The binder, a nanobody, covered a surface made mostly of loops and strands, rich in arginine and histidine, with an aromatic patch beside a helix. That surface belongs to a type II toxin-antitoxin system RelE/ParE family toxin from a Planctomycetaceae bacterium. All complexes here were modelled, and every binding outcome is a prediction drawn from those models.

Target sequence: MNVEFHHEATAEVRAAVAFYEAEQVGVGRDLWDEIQATLQRTELNPDGPERVRPKLHRASVRRFPYSVIYGIRGDALWVVAVAHHSRREGYWQSRV

Starting nanobody: EVQLVESGGGLVQAGGSLRLSCVASGIDIDDRDLAWYRQPPGNERDWVATITDVNTYYADSVKGRFTVSRDNAKNTLYLQMNSLEPEDTATYYCWDDEENIWGQGTLVTVSS

The two are predicted to dock like this:
């Protein structure tokens, strides 16, 4: 299935990757790799991760304090947010 | 079946220290991302710290004062809190990221 990002989720990924890369070379790439691994696991089992809204789920990003908030639109996995643990639950609600 | 049980909270003077424990059952905490959150009276839960198999992460407000760690043999997560301030007063919760399971919480009160 295709993976599509809300534009604010894309911005969150870019900001997070840049932040960790600035802390130590290579760590931003590690974050990117873990996000991709999360998406791959989610594509294989899209209903497995916890439901946070009727049509949205939360999948954990390993090794980093982030979660992927996503839903299914058609046959696409639609990423609504890549949320840092410090963000308030549901801050992404306006994106749906 | 997964349970997290916090302990070690209490009343402490500003500048003091406490160590919180979170004993897990129904999961093995090895390689698991675990976190501490806190809920000040009348407020929403705030993230405090996350521990993964390779790194620890801290909220800016606790960085340098709090240390998260784990003892895999005891299946226990710890939060060492030093240089406590009245603003640290809250109910502290441990959280399992993968299952989205919360403990019951342990109250920390920091007096001035």
């Amino acid at each position: 299935m295709n993976v599509e990002f809300h534009h604010e989720a894309t911005a969150e990924v870019r900001a997070a990757v840049a932040f960790y890369e600035a802390e130590q070379v290579g760590v931003g790439r590690d974050l990117w790799d873990e996000i991709q691994a999360t998406l791959q696991r989610t594509e294989l089992n899209p209903d497995g991760p916890e439901r946070v809204r009727p049509k949205l789920h939360r999948a954990s990003v390993r090794r980093f304090p982030y979660s992927v908030i996503y839903g299914i639109r058609g046959d696409a996995l639609w990423v609504v947010a890549v949320a840092h643990h410090s963000r308030r639950e549901g801050y992404w609600q306006s994106r749906v | 079946e997964v349970q997290l049980v916090e302990s070690g909270g209490g009343l402490v003077q500003a500048g003091g220290s406490l160590r919180l424990s979170c004993v897990a059952s129904g999961i093995d905490i090895d390689d698991r991302d675990l976190a501490w959150y806190r809920q000040p009276p009348g407020n929403e839960r705030d993230w405090v710290a996350t521990i993964t198999d390779v790194n620890t992460y801290y909220a800016d407000s606790v960085k340098g004062r709090f240390t998260v760690s784990r003892d895999n043999a005891k299946n226990t997560l710890y939060l060492q809190m030093n240089s406590l301030e009245p603003e640290d007063t809250a109910t502290y919760y441990c959280w399992d990221d993968e299952e989205n399971i919360w403990g019951q919480g342990t109250l920390v009160t920091v007096s001035s």

Numbering runs sequentially along each chain, with no antibody scheme. Each step mutated the nanobody and was compared with the baseline, the best design up to then.

## Step 1: Asp33Ala/Thr52Leu/Tyr57Leu

Asp33 in CDR1 hydrogen-bonded to the backbone of target Arg63. In CDR2, Thr52 rested on that arginine, while Tyr57 bonded to its backbone and covered target Tyr20, Arg63, Phe64 and Pro65. The result was a large predicted loss, with no reliable pose. Stripping polar groups from around one loop may have been too much, though no single mutation could be blamed.

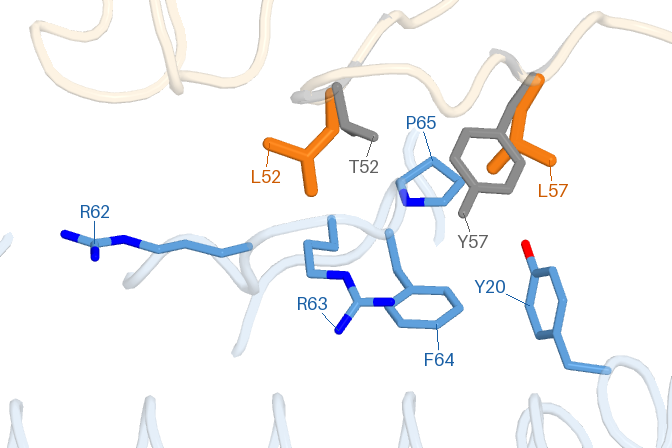
Tyr57Leu and Thr52Leu overlaid on the baseline pose near target Tyr20 and Arg63 to Pro65, with old side chains gray, new ones orange and target residues blue. Each close-up shows one of several predicted models, with close polar atoms joined by dashes; a bond that most other predictions lack is treated as absent in the text.

## Step 2: Val54Arg

Val54 in CDR2 lay against target Arg63. Predicted binding fell sharply, and the model could not place the nanobody with confidence. A long, positive side chain may have been hard to accommodate beside that arginine in this sequence.

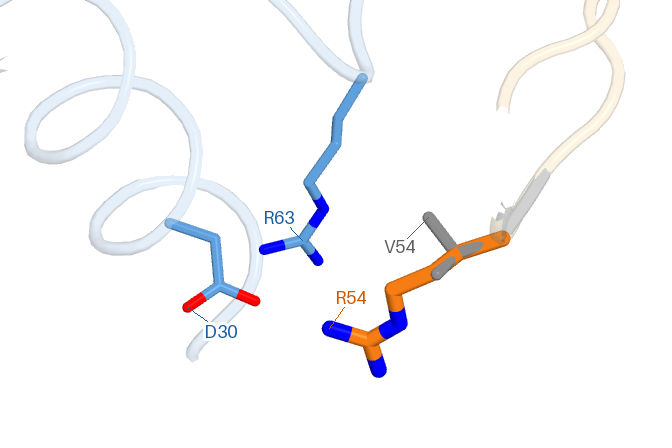
Val54Arg overlaid on the baseline pose near target Asp30 and Arg63.

## Step 3: Asp53Asn

Asp53 in CDR2 only grazed target Arg63. Its amide counterpart gave a predicted gain and became the baseline. Asn53 made the same glancing contact, so the contacts did not explain the improvement.

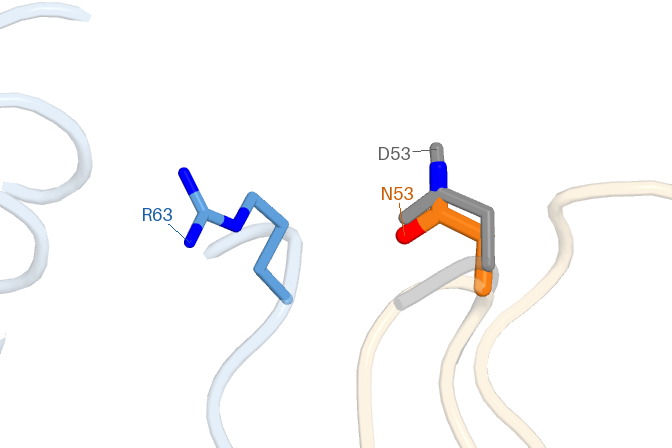
Asp53Asn beside target Arg63.

## Step 4: Asp97Thr

Asp97 in CDR3 formed a salt bridge with target Arg58, hydrogen bonds to target Ser60 and His85, and backbone bonds to Arg58 and Ser60. This step brought a predicted loss.

Thr97 merely brushed Ser60. Binder Glu98 gained a salt bridge to target Arg62, but binder Glu44 stopped packing on target Arg88, and binder Thr50 lost its Pro65 packing and His85 hydrogen bond. The carboxylate probably served as an anchor that a neutral hydroxyl could not replace.

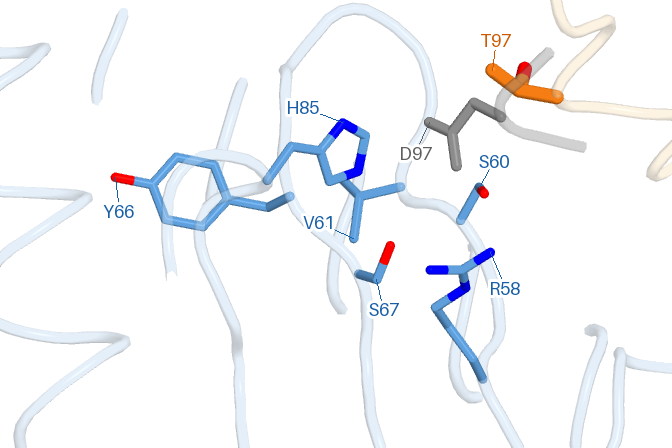
Asp97Thr among target Arg58, Ser60 and His85.

## Step 5: Asp31Glu/Thr50Val/Val54Ser

Asp31 in CDR1 had no consistent contact. Thr50 in CDR2 sat against target Pro65 and His85, hydrogen-bonding to the histidine, and Val54 touched target Arg63. A large predicted loss followed, with no dependable pose. Valine has threonine's shape without its hydroxyl, so a missing His85 bond was one possible cause.

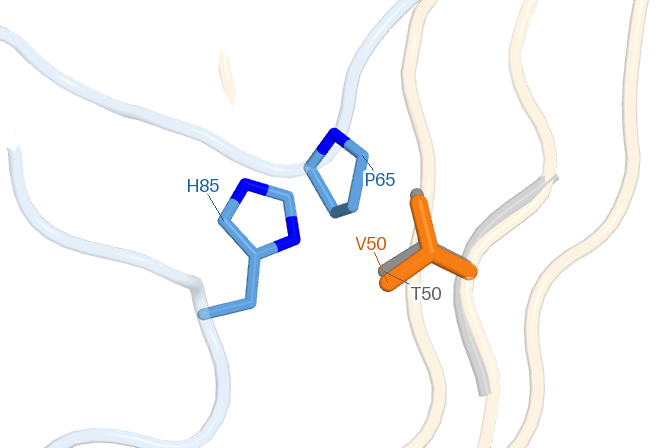
Thr50Val overlaid on the baseline pose beside target Pro65 and His85.

## Step 6: Thr50Ser/Val54Glu

Thr50 fitted against target Pro65 and His85, and Val54 against target Arg63. The pair produced a large predicted loss and an uncertain pose. Serine kept the hydroxyl and glutamate offered a complementary charge, but both gave up nonpolar surface that may have mattered.

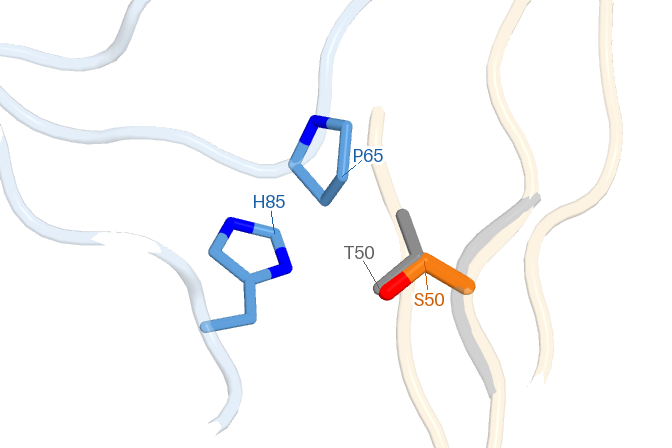
Thr50Ser overlaid on the baseline pose next to target Pro65 and His85.

## Step 7: Thr50Phe/Tyr57Val

Thr50 hydrogen-bonded to target His85, while Tyr57 covered target Tyr20, Phe64 and Pro65 and bonded to the Arg63 backbone. The predicted loss was large, and no convincing complex emerged. Phenylalanine may have crowded a small site, and valine probably lacked tyrosine's reach.

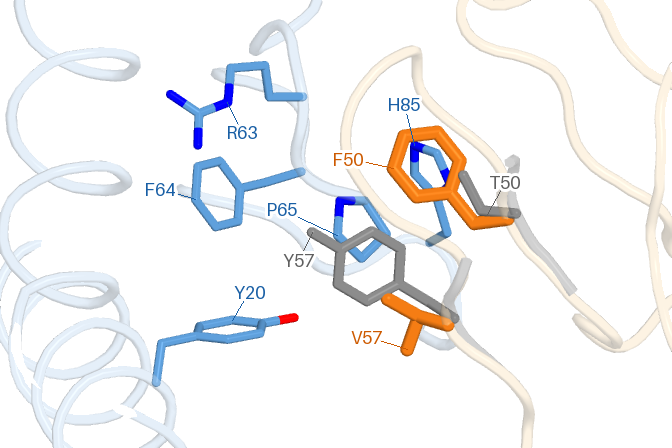
Thr50Phe and Tyr57Val overlaid on the baseline pose near target Tyr20, Pro65 and His85.

## Step 8: Val54Arg

Val54, still resting on target Arg63, was changed to arginine with Asn53 now beside it. Again there was a large predicted loss and no trustworthy pose. Neutralizing position 53 was apparently not enough to accommodate arginine.

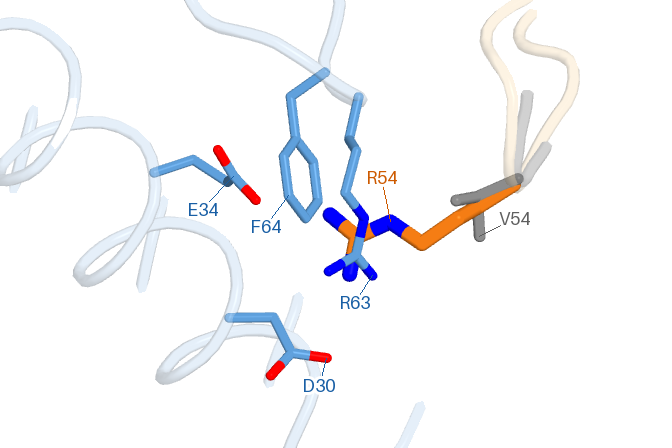
Val54Arg overlaid on the baseline pose near target Asp30, Glu34, Arg63 and Phe64.

## Step 9: Thr50Leu/Tyr57Gln

These two residues flanked target Pro65, with Thr50 also reaching target His85 and Tyr57 the aromatic patch of target Tyr20 and Phe64. Replacing them caused a large predicted loss, leaving the pose unresolved. Leucine could not keep the His85 hydrogen bond and glutamine offered less packing surface, so either might have contributed.

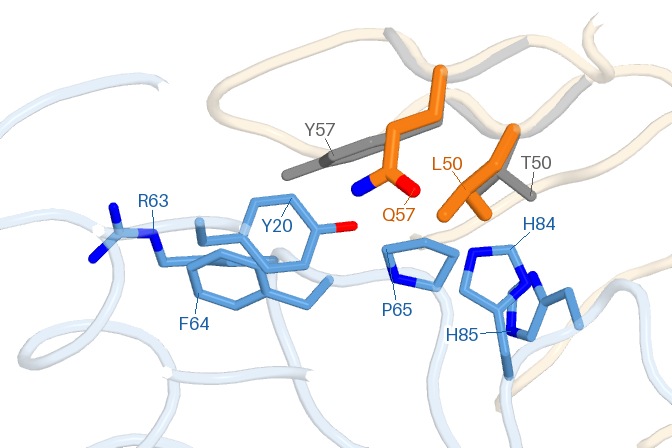
Tyr57Gln and Thr50Leu overlaid on the baseline pose around target Tyr20, Pro65 and His85.

## Step 10: Tyr57Thr

Tyr57 spanned target Tyr20, Phe64 and Pro65 and bonded to the Arg63 backbone. This mutation alone gave a large predicted loss, without a credible pose. Threonine was probably too short to do either job, and this baseline seemed to have nothing to compensate.

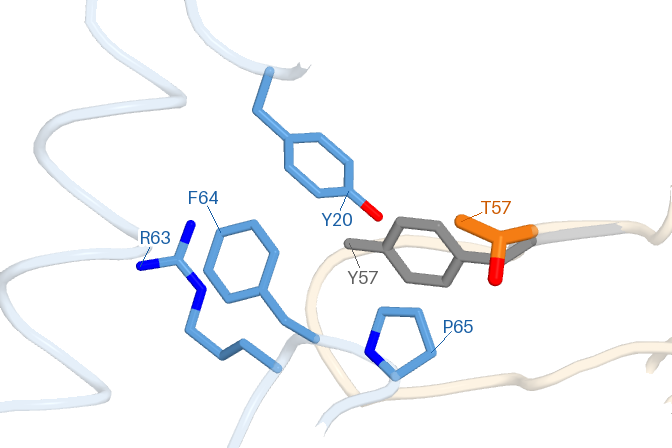
Tyr57Thr overlaid on the baseline pose facing target Tyr20 and Arg63 to Pro65.

## Step 11: Asp33Asn/Val54Arg

Asp33 bonded to the backbone of target Arg63, and Val54 leaned on the same residue. Together the mutations delivered a large predicted gain and became the baseline.

Asn33 hydrogen-bonded to the backbone of target Val61 and Phe64. Arg54 packed on Arg63 despite their like charges. Binder Thr52 added packing on Phe64, while framework Arg45 and Asp46 gained a backbone bond and a salt bridge, respectively, to target Arg88.

This variant differed from step 8 only at position 33, so Asn33 made the difference when Arg54 was present. An amide can both donate and accept hydrogen bonds, which plausibly suits exposed backbone better than a carboxylate does. Whether Arg54 itself helped was unresolved.

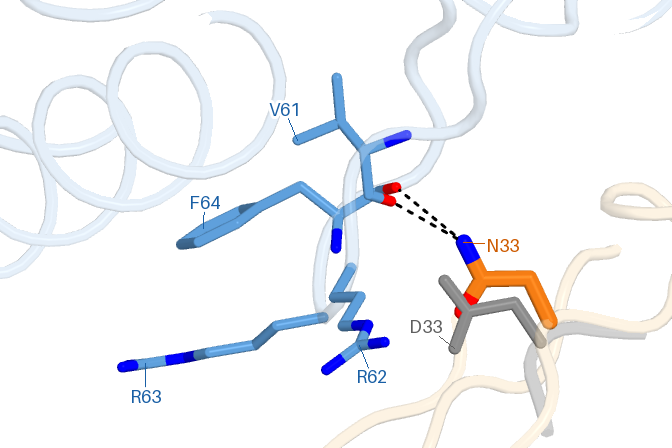
Asp33Asn against target Val61, Arg62, Arg63 and Phe64.

## Step 12: Asn33Phe/Asp97Ser/Glu98Gln

Asn33 held the backbone of target Val61 and Phe64, Asp97 engaged target Arg58, Ser60 and His85, and Glu98 in CDR3 skimmed Arg58 and Ser60. The outcome was a large predicted loss with no settled pose. Removing both the amide and the salt-bridging carboxylate probably cost two anchors at once.

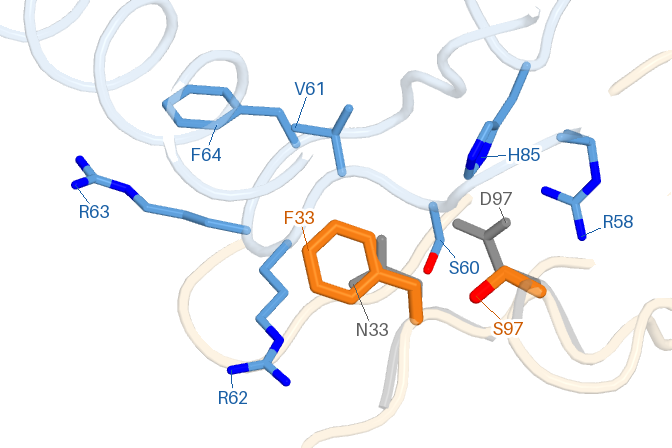
Asn33Phe and Asp97Ser overlaid on the baseline pose near target Arg58, Val61, Phe64 and His85.

## Step 13: Thr50Ser/Tyr57Met

Thr50 packed on target Pro65 and His85, and Tyr57 on target Tyr20, Phe64 and Pro65. The model returned a large predicted loss.

Ser50 kept the His85 hydrogen bond but lost its packing. Met57 touched only Pro65 and lacked tyrosine's bond to the target Arg63 backbone. New packing of binder Asn53 on Arg63 and Asp97 on His85 apparently could not offset the thinner coverage.

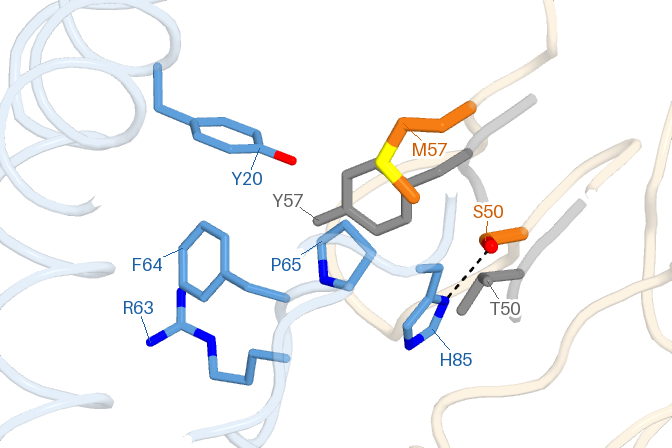
Tyr57Met and Thr50Ser near target Tyr20, Phe64, Pro65 and His85.

## Step 14: Thr50Pro/Arg54Tyr/Glu99Asp

Thr50 bonded to target His85, Arg54 lay on target Arg63, and Glu99 in CDR3 hardly reached target Glu50. This combination suffered a large predicted loss and could not be placed reliably. Proline removes the hydroxyl and can distort a strand, making it a plausible but unproven cause.

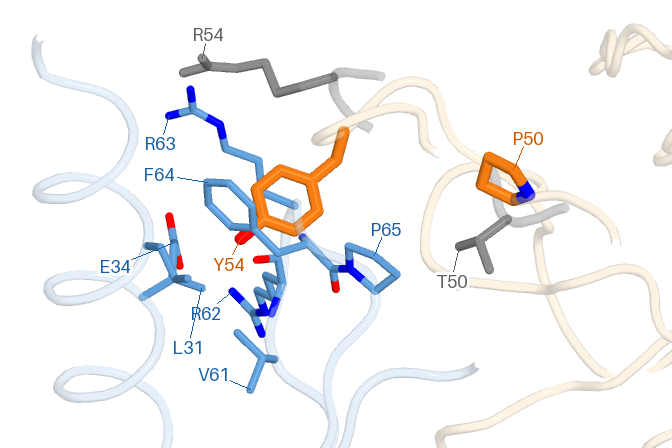
Arg54Tyr and Thr50Pro overlaid on the baseline pose near target Glu34, Arg63, Phe64 and Pro65.

## Step 15: Asn53Ile

Asn53 had only marginal contact with target Arg63. Predicted binding was essentially unchanged, and the baseline stayed. Ile53 was equally peripheral, which probably explained why polar and nonpolar side chains served alike.

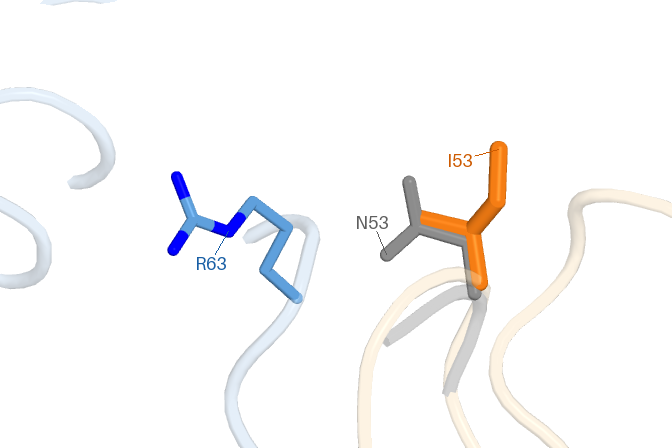
Asn53Ile next to target Arg63.

## Step 16: Asn33Trp/Glu99Tyr

Asn33 bonded to the backbone of target Val61 and Phe64, whereas Glu99 just grazed target Glu50. The two aromatics brought a large predicted loss and no firm pose. Tryptophan was probably too bulky to replace the amide, though Tyr99 could also have contributed.

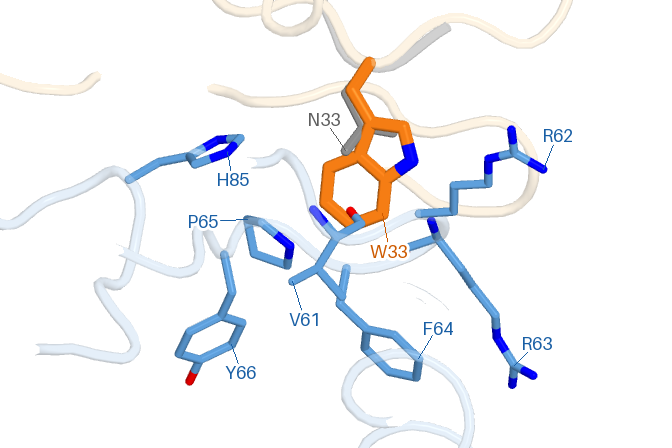
Asn33Trp overlaid on the baseline pose against target Val61 to Tyr66 and His85.

## Step 17: Arg54Gln/Asn100Gly

Arg54 packed on target Arg63, and Asn100 in CDR3 touched and hydrogen-bonded to target Glu50. The prediction was about level, so neither mutation was kept.

Gln54 had no lasting contact, Gly100 only skimmed target Glu50 and Arg58, and binder Asp97 gained packing on target His85. Either the lost contacts were worth little, or relief of arginine repulsion balanced them.

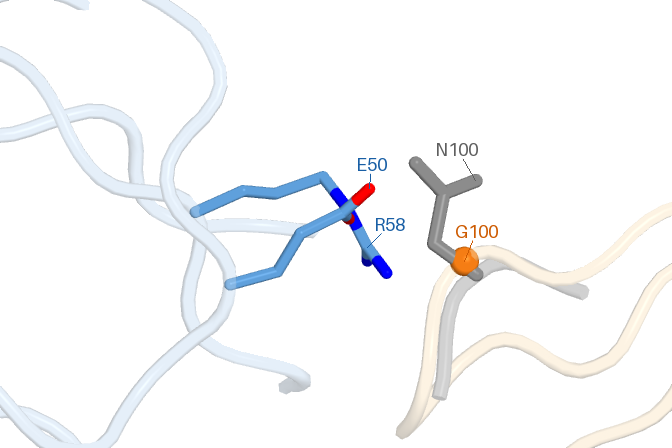
Asn100Gly near target Glu50 and Arg58.

## Step 18: Asn53Ile/Asn55Ser/Tyr57Glu

Asn53 and Asn55 in CDR2 both brushed target Arg63, while Tyr57 covered target Tyr20, Phe64 and Pro65 and bonded to the Arg63 backbone. The trio yielded a predicted gain and became the baseline.

Glu57 hydrogen-bonded to Tyr20 and packed on Tyr20 and Pro65. Ile53 settled on Arg63, and Ser55 made no steady contact. Binder Arg54 left the Arg63 side chain for Tyr20 and Phe64, and binder Asp97 added packing on target His85.

Arg54 seemed to inherit part of tyrosine's role while escaping a like charge, which could explain why losing the ring was tolerated here. Ile53 alone had been neutral, but the individual shares in this gain were unknown.

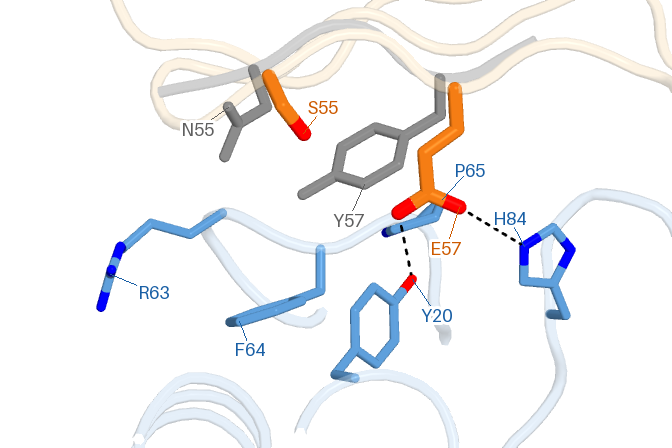
Tyr57Glu and Asn55Ser near target Tyr20, Arg63, Phe64 and Pro65.

## Step 19: Arg54Val/Asp97Thr

Arg54 now packed on target Tyr20, Val27 and Phe64 and bonded to the Arg63 backbone, while Asp97 held target Arg58 and His85. A large predicted loss resulted, with no reliable pose. Asp97Thr had already been unfavorable alone, and valine was probably too short to cover the aromatic patch.

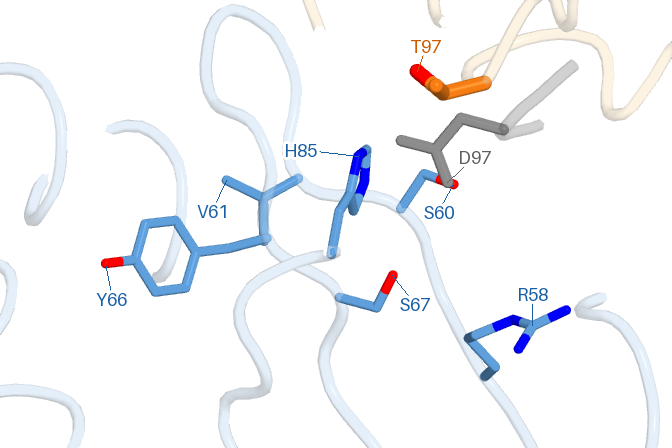
Asp97Thr near target Arg58, Ser60 and His85.

## The resulting design

The best design came from step 18 and carried Asp33Asn/Asp53Ile/Val54Arg/Asn55Ser/Tyr57Glu. It showed a large predicted gain over the start, with a confidently modelled interface.

Final nanobody: EVQLVESGGGLVQAGGSLRLSCVASGIDIDDRNLAWYRQPPGNERDWVATITIRSTEYADSVKGRFTVSRDNAKNTLYLQMNSLEPEDTATYYCWDDEENIWGQGTLVTVSS

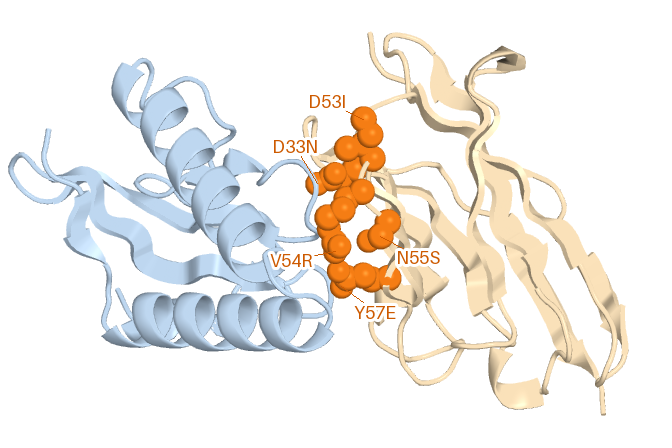
The whole final complex, with the target pale blue, the binder pale orange and side chains that differ from the start as orange spheres.

## What this target wants

The predictions favored three polar anchors on the binder: Asn33 against the backbone of target Val61 and Phe64, Asp97 against target Arg58 and His85, and Thr50, whose compact side chain packed on target Pro65 and bonded to His85. Every variant replacing Thr50 fared far worse, though each carried other mutations.

They also favored covering target Tyr20 and Phe64, either with binder Tyr57 or with Arg54 and Glu57 together, while binder Thr52 and Ile53 lay against target Arg63. Position 53 accepted asparagine or isoleucine, and the bond from binder Asn100 to target Glu50 looked dispensable.

The remaining contacts came from binder residues that were never varied: Trp95 on target Arg58 and His85, framework Trp47 on target His84 to Ser86, Tyr37 bonding to the His85 backbone, and Glu44 pairing with target Arg88.

The models argued against aromatics at binder position 33, removing the acid at 97, pairing Arg54 with Asp33, and giving up Tyr57 without another side chain to cover the aromatic patch.